The starting design was a 90-residue minibinder that lay with its second and fourth helices against the target, an ABM domain-containing protein from Actinomycetes.

Target sequence: MSTSQKFVQIVDFETDRIDEMRALAEEGEQGFAGREDAPKRRLVLRDRNRPDHYLVVVEFDSYEAAMRNSESEETGKFAQRMAALCTRPPTFTDCDVVDAAEF

Starting binder: SRAEFERAARAAAEAALDRLGERLPEMPSLDEFHEAYEETLRRLARSILENGGSDLGRGMRERAGDEDEAVKILRRLGSRKPYELAEHFN

In silico complex, binder last:
């Protein structure tokens, strides 16, 4: 039995406009709904030790799905709107999932 | 190889977007930025496809059947650049 390699992108960002960022994220999810290459899960995390510092963990079914998602004009416009809400350029860590569990 | 193509195409996309960044002071809204960003990618795609004698041109023609596909590839490879330009709109 073989399983596809899940892919996760971690976005490290700072914003003093988190409510606007969350509204933008909800809008994006509605616009991407039903697309095969859309994100499958998302967590927005606030750093307990650094005010205004957040992490977003975004899961795709595969690296290829994430790459197809990044090719669309719609995703590019979303990225530009997100970036305008950040107090500094965000950083990204692209990860292959090597293990996952639910309890 | 794919890795060599992607490095060259990313470099070309980022260079074109850096030049676009020099116009940001004249560009007051995200809508205007987005239009310029897409136009920049399309002009670059056309230029690459028209220069089929270059390694980059040959590599793009192998991977993109038309200008629209070339734009998609360049958008993916340059997708981080708008975040670097974002401080202008903050």

All structures and binding outcomes described here were computed, not measured.

On binder helix 2, Leu30, Asp31, Phe33 and His34 faced the target helix that carries Glu73, Lys77, Gln80 and Arg81. On binder helix 4, Lys72, Arg75 and Arg76 gathered around the target's Glu71, and Arg80 paired with the target's Asp94. Farther along, binder Tyr83 rested on a nonpolar patch, and the terminal Asn90 reached a target loop. Each step was compared with the baseline, the best design up to that point.

## Step 1: F33S + Y83N

The F33S + Y83N mutant looked like a large setback in predicted binding. Binder Phe33 had rested against target Gln80, while Tyr83 had covered the target's Ala79, Met82, Ala83, Pro90 and Phe92. The variant could not be placed reliably. Trading aromatic rings for small polar groups probably cost buried surface, though neither change could be blamed separately.

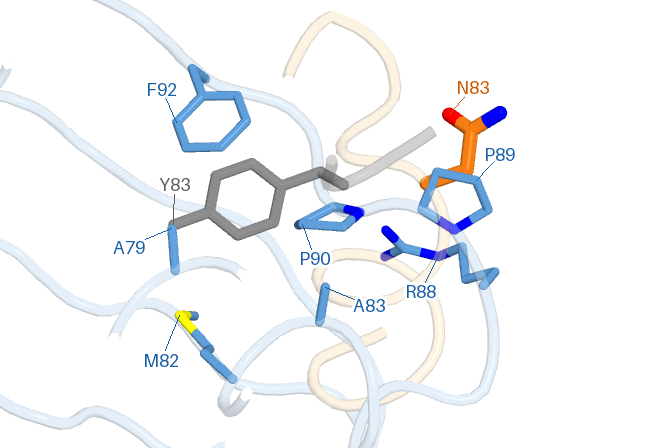
Y83N overlaid on the earlier pose, with the old side chain gray, the new one orange, and target residues including Ala79, Met82 and Phe92 blue. The close-ups each come from a single predicted structure, whose polar contacts are dashed; the text follows the consensus of the predictions, so the two can differ.

## Step 2: R75H + R80V

R75H + R80V was predicted to give a much worse binder. On helix 4, Arg75 had hydrogen-bonded to the backbone of target Glu71, and Arg80 had lain on target Phe92 while forming its salt bridge. No dependable pose emerged. Histidine and valine are shorter and largely or wholly uncharged, so the pair plausibly lost both reach and attraction to an acidic surface.

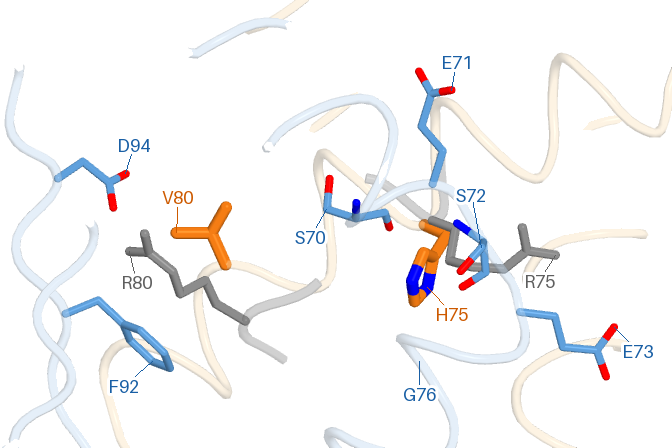
R75H + R80V overlaid on the earlier pose, with target Glu71, Glu73, Phe92 and Asp94.

## Step 3: L30D + N90T

With L30D + N90T on the binder, computed binding fell far below the baseline. Leu30 had touched target Arg81 and Ala84, and Asn90 had hydrogen-bonded to the backbone of target Cys86. The new arrangement was uncertain. Aspartate may have suited a packing position poorly, threonine may have missed the backbone bond, or both.

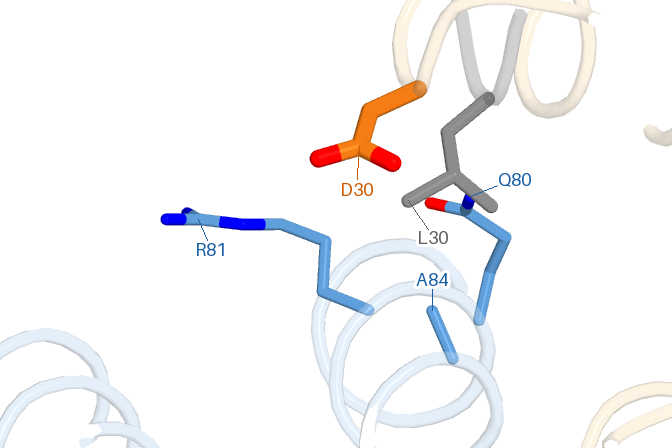
L30D beside target Gln80, Arg81 and Ala84.

## Step 4: R76Y

The binder with R76Y underperformed the baseline in the prediction. Arg76, on helix 4, had lain along target Met67 and Ser70 and formed a salt bridge with target Glu71. Tyrosine offers packing surface but no positive charge, which probably mattered here, although its own contacts could not be established.

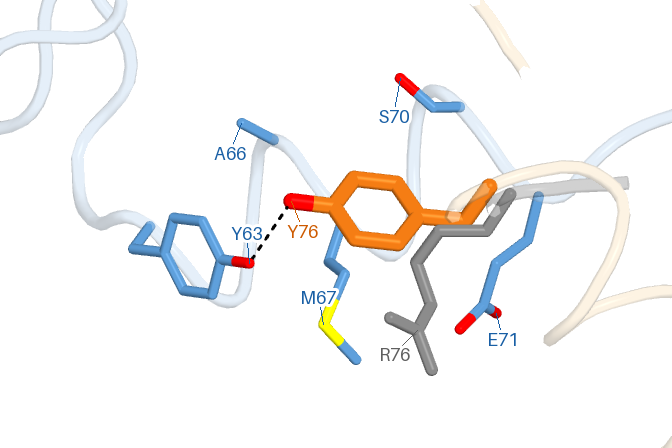
R76Y with target Met67, Ser70 and Glu71.

## Step 5: E38R

Carrying E38R, the binder roughly matched the baseline in modelled binding. Glu38, on helix 2, had sat close to the like charge of target Glu73, so a charge reversal might have been expected to help. However, Arg38 found no steady partner, and the binder took a different pose. Removing an apparent repulsion brought no clear gain, and the change was not kept.

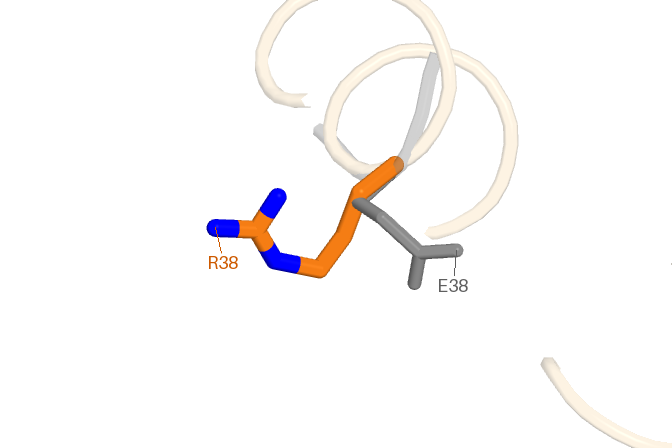
E38R with the old binder overlaid on the new pose and no target residue near enough to draw.

## Step 6: D31G

The D31G mutant looked far weaker in the prediction. Asp31 had formed a salt bridge with target Lys77, and without it the binder had no trustworthy placement. Glycine removes the charge and also tends to loosen helices, so the loss could have reflected the missing ion pair, a less stable helix 2, or both.

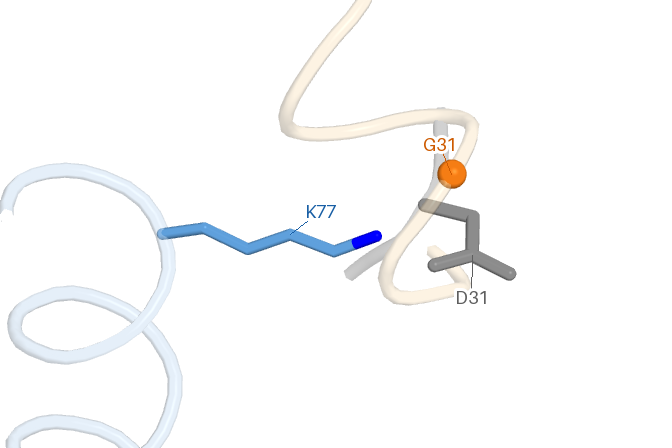
D31G overlaid on the earlier pose, opposite target Lys77.

## Step 7: Y83W

Y83W was computed to make a much poorer binder. Tyr83 had fitted between the target's helical Ala79, Met82 and Ala83 and its strand residue Phe92. Tryptophan kept the aromatic character but yielded no reliable pose. Its larger, rigid ring system may have been too bulky for that space.

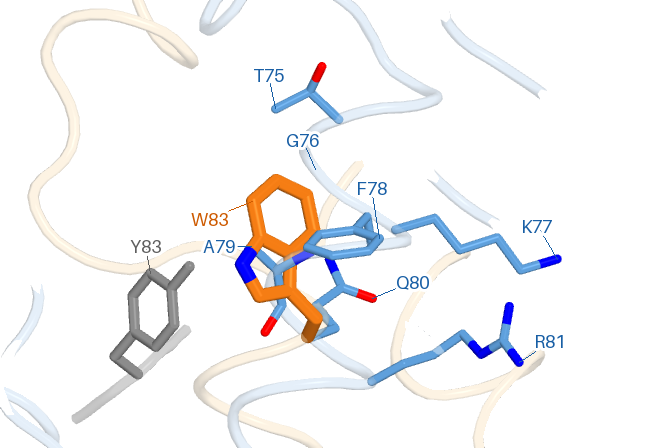
Y83W overlaid on the earlier pose, near target Gly76, Ala79 and Gln80.

## Step 8: Y83W + A86G

Y83W + A86G on the binder sent predicted binding sharply down. Besides replacing the tyrosine, this removed the methyl group with which binder Ala86 had touched target Ala83. The complex again remained uncertain. A smaller neighbour did not rescue tryptophan, and because Y83W alone had fared so badly, glycine's own effect could not be read.

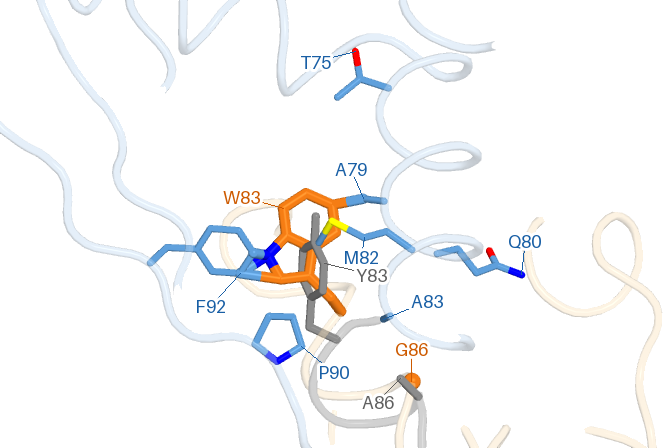
Y83W + A86G with target Ala79, Met82, Ala83 and Phe92.

## Step 9: Y83R

The binder with Y83R fell far short of the baseline in computed binding. Its placement was too doubtful to assign contacts. Arginine is long and flexible, but it would have brought a charge to the nonpolar target patch that tyrosine had covered, where shedding water was probably costly.

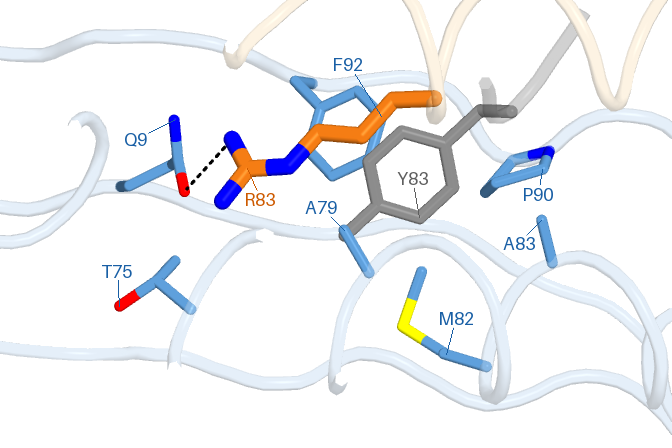
Y83R with target Gln9, Ala79, Met82 and Phe92.

## Step 10: A86F

Carrying A86F, the design was predicted to bind less well than the baseline. Binder Ala86 had sat directly against target Ala83, a pairing of small side chains that lets helices approach closely. A phenyl ring may have held them apart, although no firm pose was available to confirm this.

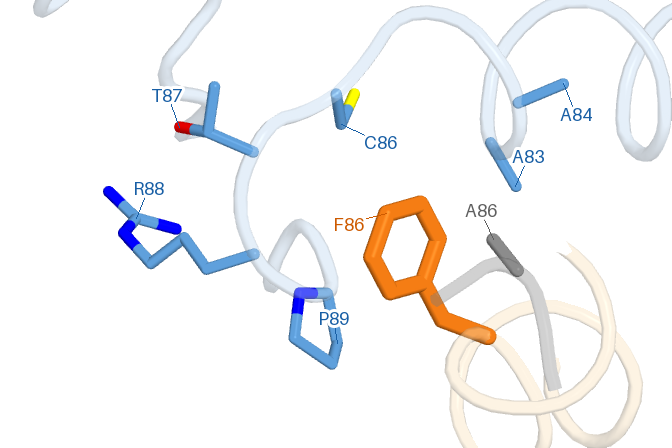
A86F near target Ala83, Ala84 and Cys86.

## Step 11: Y83M

The Y83M mutant looked like an improvement in predicted binding and became the baseline. Met83 kept the packing on target Ala79, Ala83 and Phe92 but gave up the target's Met82 and Pro90, while binder Leu30 lost touch with target Ala84. The contacts alone therefore did not explain the gain. A flexible, uncharged, nonpolar chain may simply have fitted better, a reading consistent with the poor showing of tryptophan, arginine and the asparagine-containing pair.

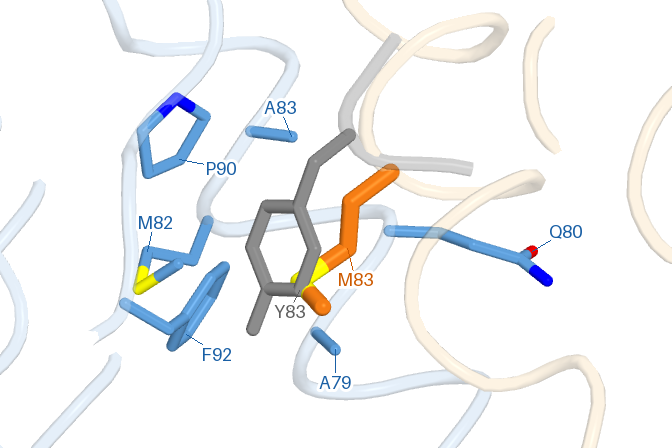
Y83M among target Ala79, Met82, Ala83 and Phe92.

## Step 12: R43S + E87I

R43S + E87I, added to the Y83M baseline, was predicted to give a far worse binder. Arg43, on helix 2, had made no lasting contact with the target, whereas Glu87, on helix 4, had leaned on the target's loop residues Arg88 and Pro89. No reliable pose remained. Location made E87I the likelier cause, but this step could not separate the changes.

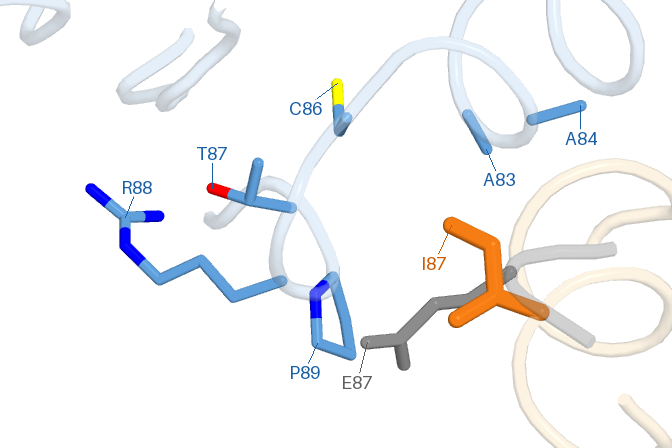
E87I overlaid on the earlier pose, beside target Cys86, Arg88 and Pro89.

## Step 13: R75M

With R75M on the binder, modelled binding dropped steeply. Arg75 had lain against the target from Glu71 to Glu73 and hydrogen-bonded to the Glu71 backbone. Methionine retains much of the length but neither the charge nor the donor groups, and the variant could not be positioned with confidence. Together with the earlier histidine-containing pair, this suggested a need for both reach and a polar tip.

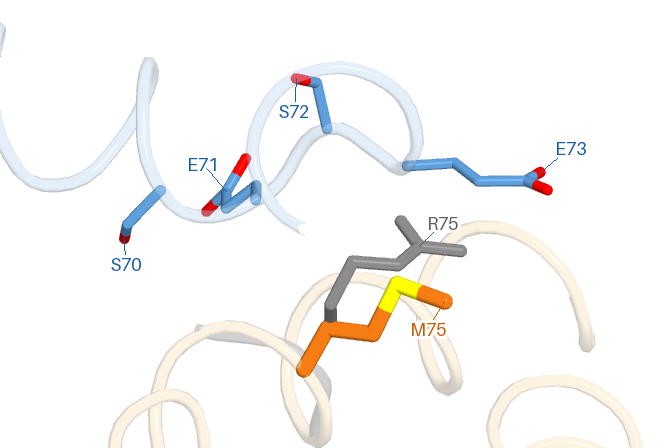
R75M overlaid on the earlier pose, with target Ser70, Glu71, Ser72 and Glu73.

## Step 14: L30F + N90W

The binder with L30F + N90W was predicted to underperform the baseline by a wide margin. Phe30 touched target Arg81 and Ala84, where leucine had touched Gln80 and Arg81. Trp90 stayed against target Ala84 but lacked asparagine's hydrogen bond to the Cys86 backbone. Binder Met83 also gained contact with target Pro90. The lost bond may have outweighed the new packing, though neither change was tested alone.

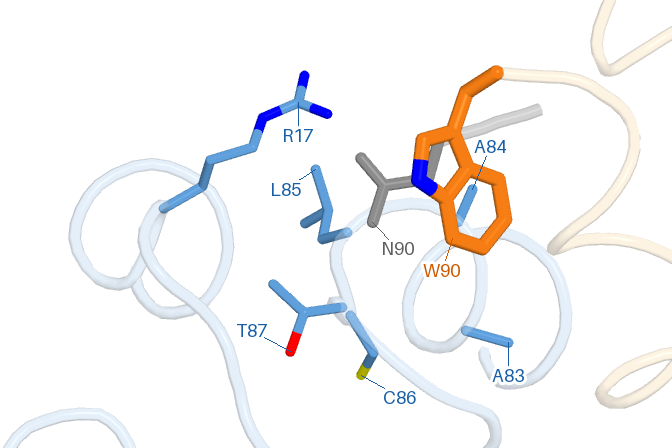
N90W with target Arg17, Ala84 and Cys86.

## Step 15: L30F + F89M

Carrying L30F + F89M, the binder trailed the baseline in computed binding. Phe30 kept target Gln80 and Arg81 and added Lys77. On helix 4, Phe89 had only grazed target Ala84, and Met89 made no steady contact. Binder Asn90, although unchanged, lost its bond to the backbone of target Cys86. Both L30F variants thus lacked that bond, a hint that it mattered.

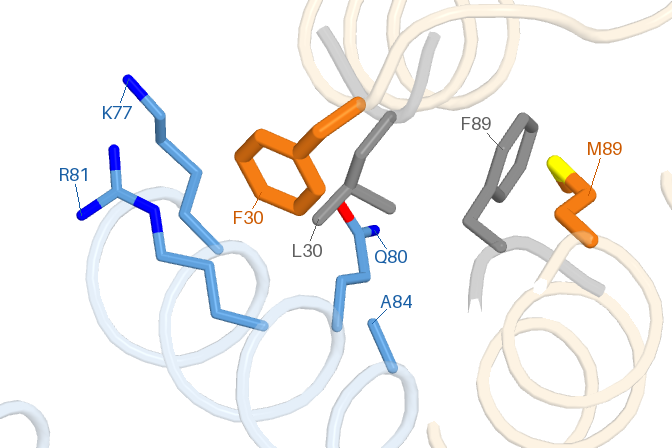
L30F + F89M with target Lys77, Gln80, Arg81 and Ala84.

## Step 16: E87I

The E87I mutant looked like a large loss in predicted binding, so R43S had not been needed for the earlier drop. Glutamate's contacts with target Arg88 and Pro89 gave way to an uncertain pose. Branched, nonpolar isoleucine probably suited this loop less well than a longer side chain with a polar end.

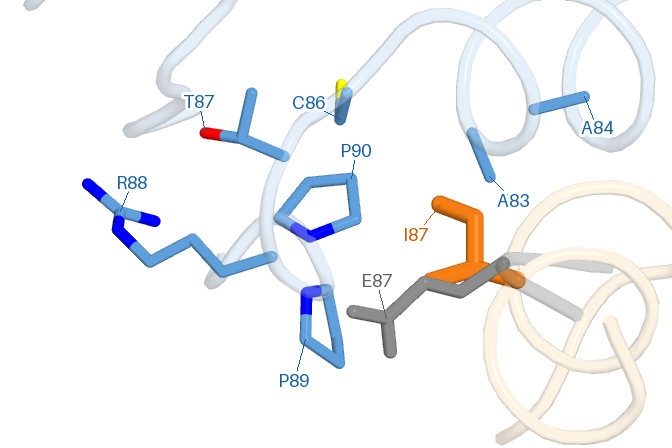
E87I overlaid on the earlier pose, with target Ala83, Arg88, Pro89 and Pro90.

## Step 17: H34Y

H34Y was computed to give a much weaker binder. From helix 2, His34 had hydrogen-bonded to target Glu73 and Gln80 while resting on target Lys77. The variant had no convincing placement. Tyrosine's hydroxyl lies farther out than histidine's ring nitrogens and probably could not link the same partners.

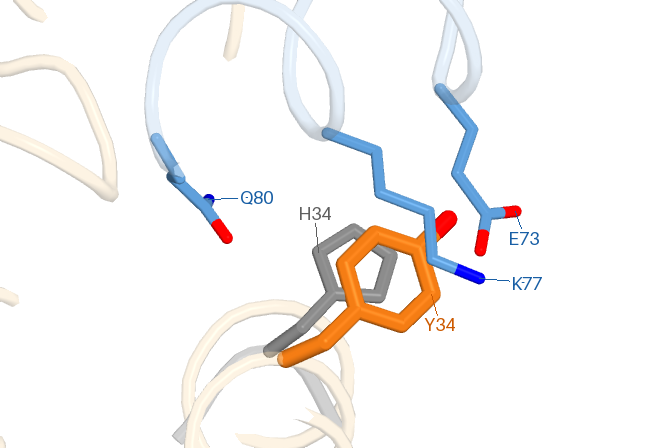
H34Y overlaid on the earlier pose, facing target Glu73, Lys77 and Gln80.

## Step 18: S79M

S79M on the binder lowered predicted binding. Ser79, on helix 4, had no regular target partner, whereas Met79 reached target Ser70 and Thr75. Farther along, binder Ala86 shifted from target Gln80 to Ala83, binder Phe89 settled on target Ala84, and binder Glu87 lost target Arg88. The added bulk may have filled a gap at the cost of disturbing the rest of the helix.

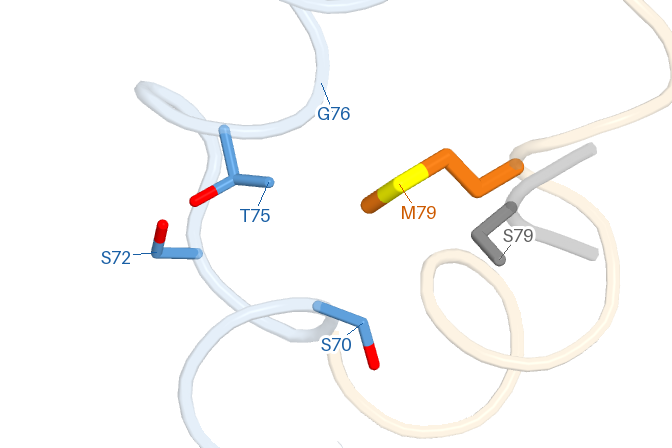
S79M near target Ser70, Ser72, Thr75 and Gly76.

## Step 19: P82S + E87Q

The binder with P82S + E87Q was predicted to outbind the baseline by a large margin, and it became the new baseline. Gln87 kept the packing on target Arg88 and Pro89 and added hydrogen bonds to the backbone of target Ala83, Cys86 and Arg88. Ser82 only brushed target Gln80, on which proline had rested. Elsewhere, binder Asn90 exchanged packing on target Ala84 for a bond to its backbone, Arg76 gained contact with target Ser70, and His34 lost its packing on target Glu73 while keeping the hydrogen bond.

Unlike glutamate, glutamine can donate hydrogen bonds to backbone carbonyls, which plausibly helped. Removing proline may also have steadied helix 4, so the credit belonged to the pair.

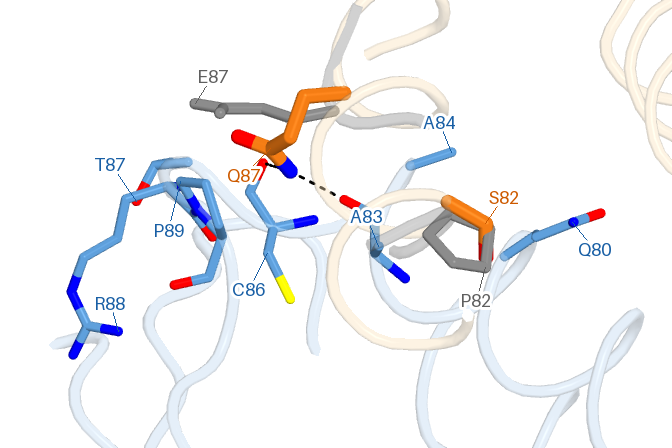
P82S + E87Q with target Gln80, Ala83, Cys86, Arg88 and Pro89.

## What the predictions favored

The best design overall carried P82S + Y83M + E87Q and ranked far above the start in predicted binding, with a confidently modelled interface.

Final binder: SRAEFERAARAAAEAALDRLGERLPEMPSLDEFHEAYEETLRRLARSILENGGSDLGRGMRERAGDEDEAVKILRRLGSRKSMELAQHFN

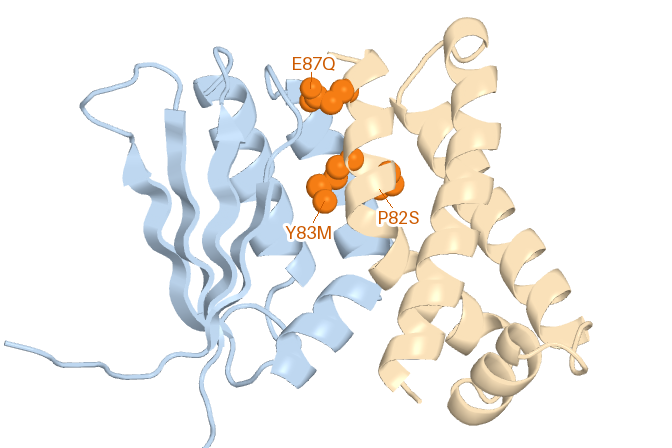
The whole final complex, with the target pale blue, the binder pale orange, and the side chains from P82S + Y83M + E87Q as orange spheres.

On binder helix 4, the predictions favored arginines at 75 and 76 against target Glu71, and a flexible nonpolar methionine at 83 against target Ala79, Ala83 and Phe92. They preferred a small residue at binder positions 79 and 86. Near the target's Cys86 loop they favored amides able to bond to backbone, namely binder Gln87, introduced together with Ser82, and probably Asn90. On helix 2, they favored Asp31 opposite target Lys77 and His34 between target Glu73 and Gln80. Binder Leu30 and Arg80 also stayed in the interface, though, like Asn90, they were changed only in pairs.

The changes to avoid in the binder were extra bulk at 34, 79, 83 or 86, a positive charge at 83, isoleucine at 87, and removal of the established salt bridges. Overall, the predictions favored well-placed polar groups around a modest nonpolar contact over larger hydrophobic side chains.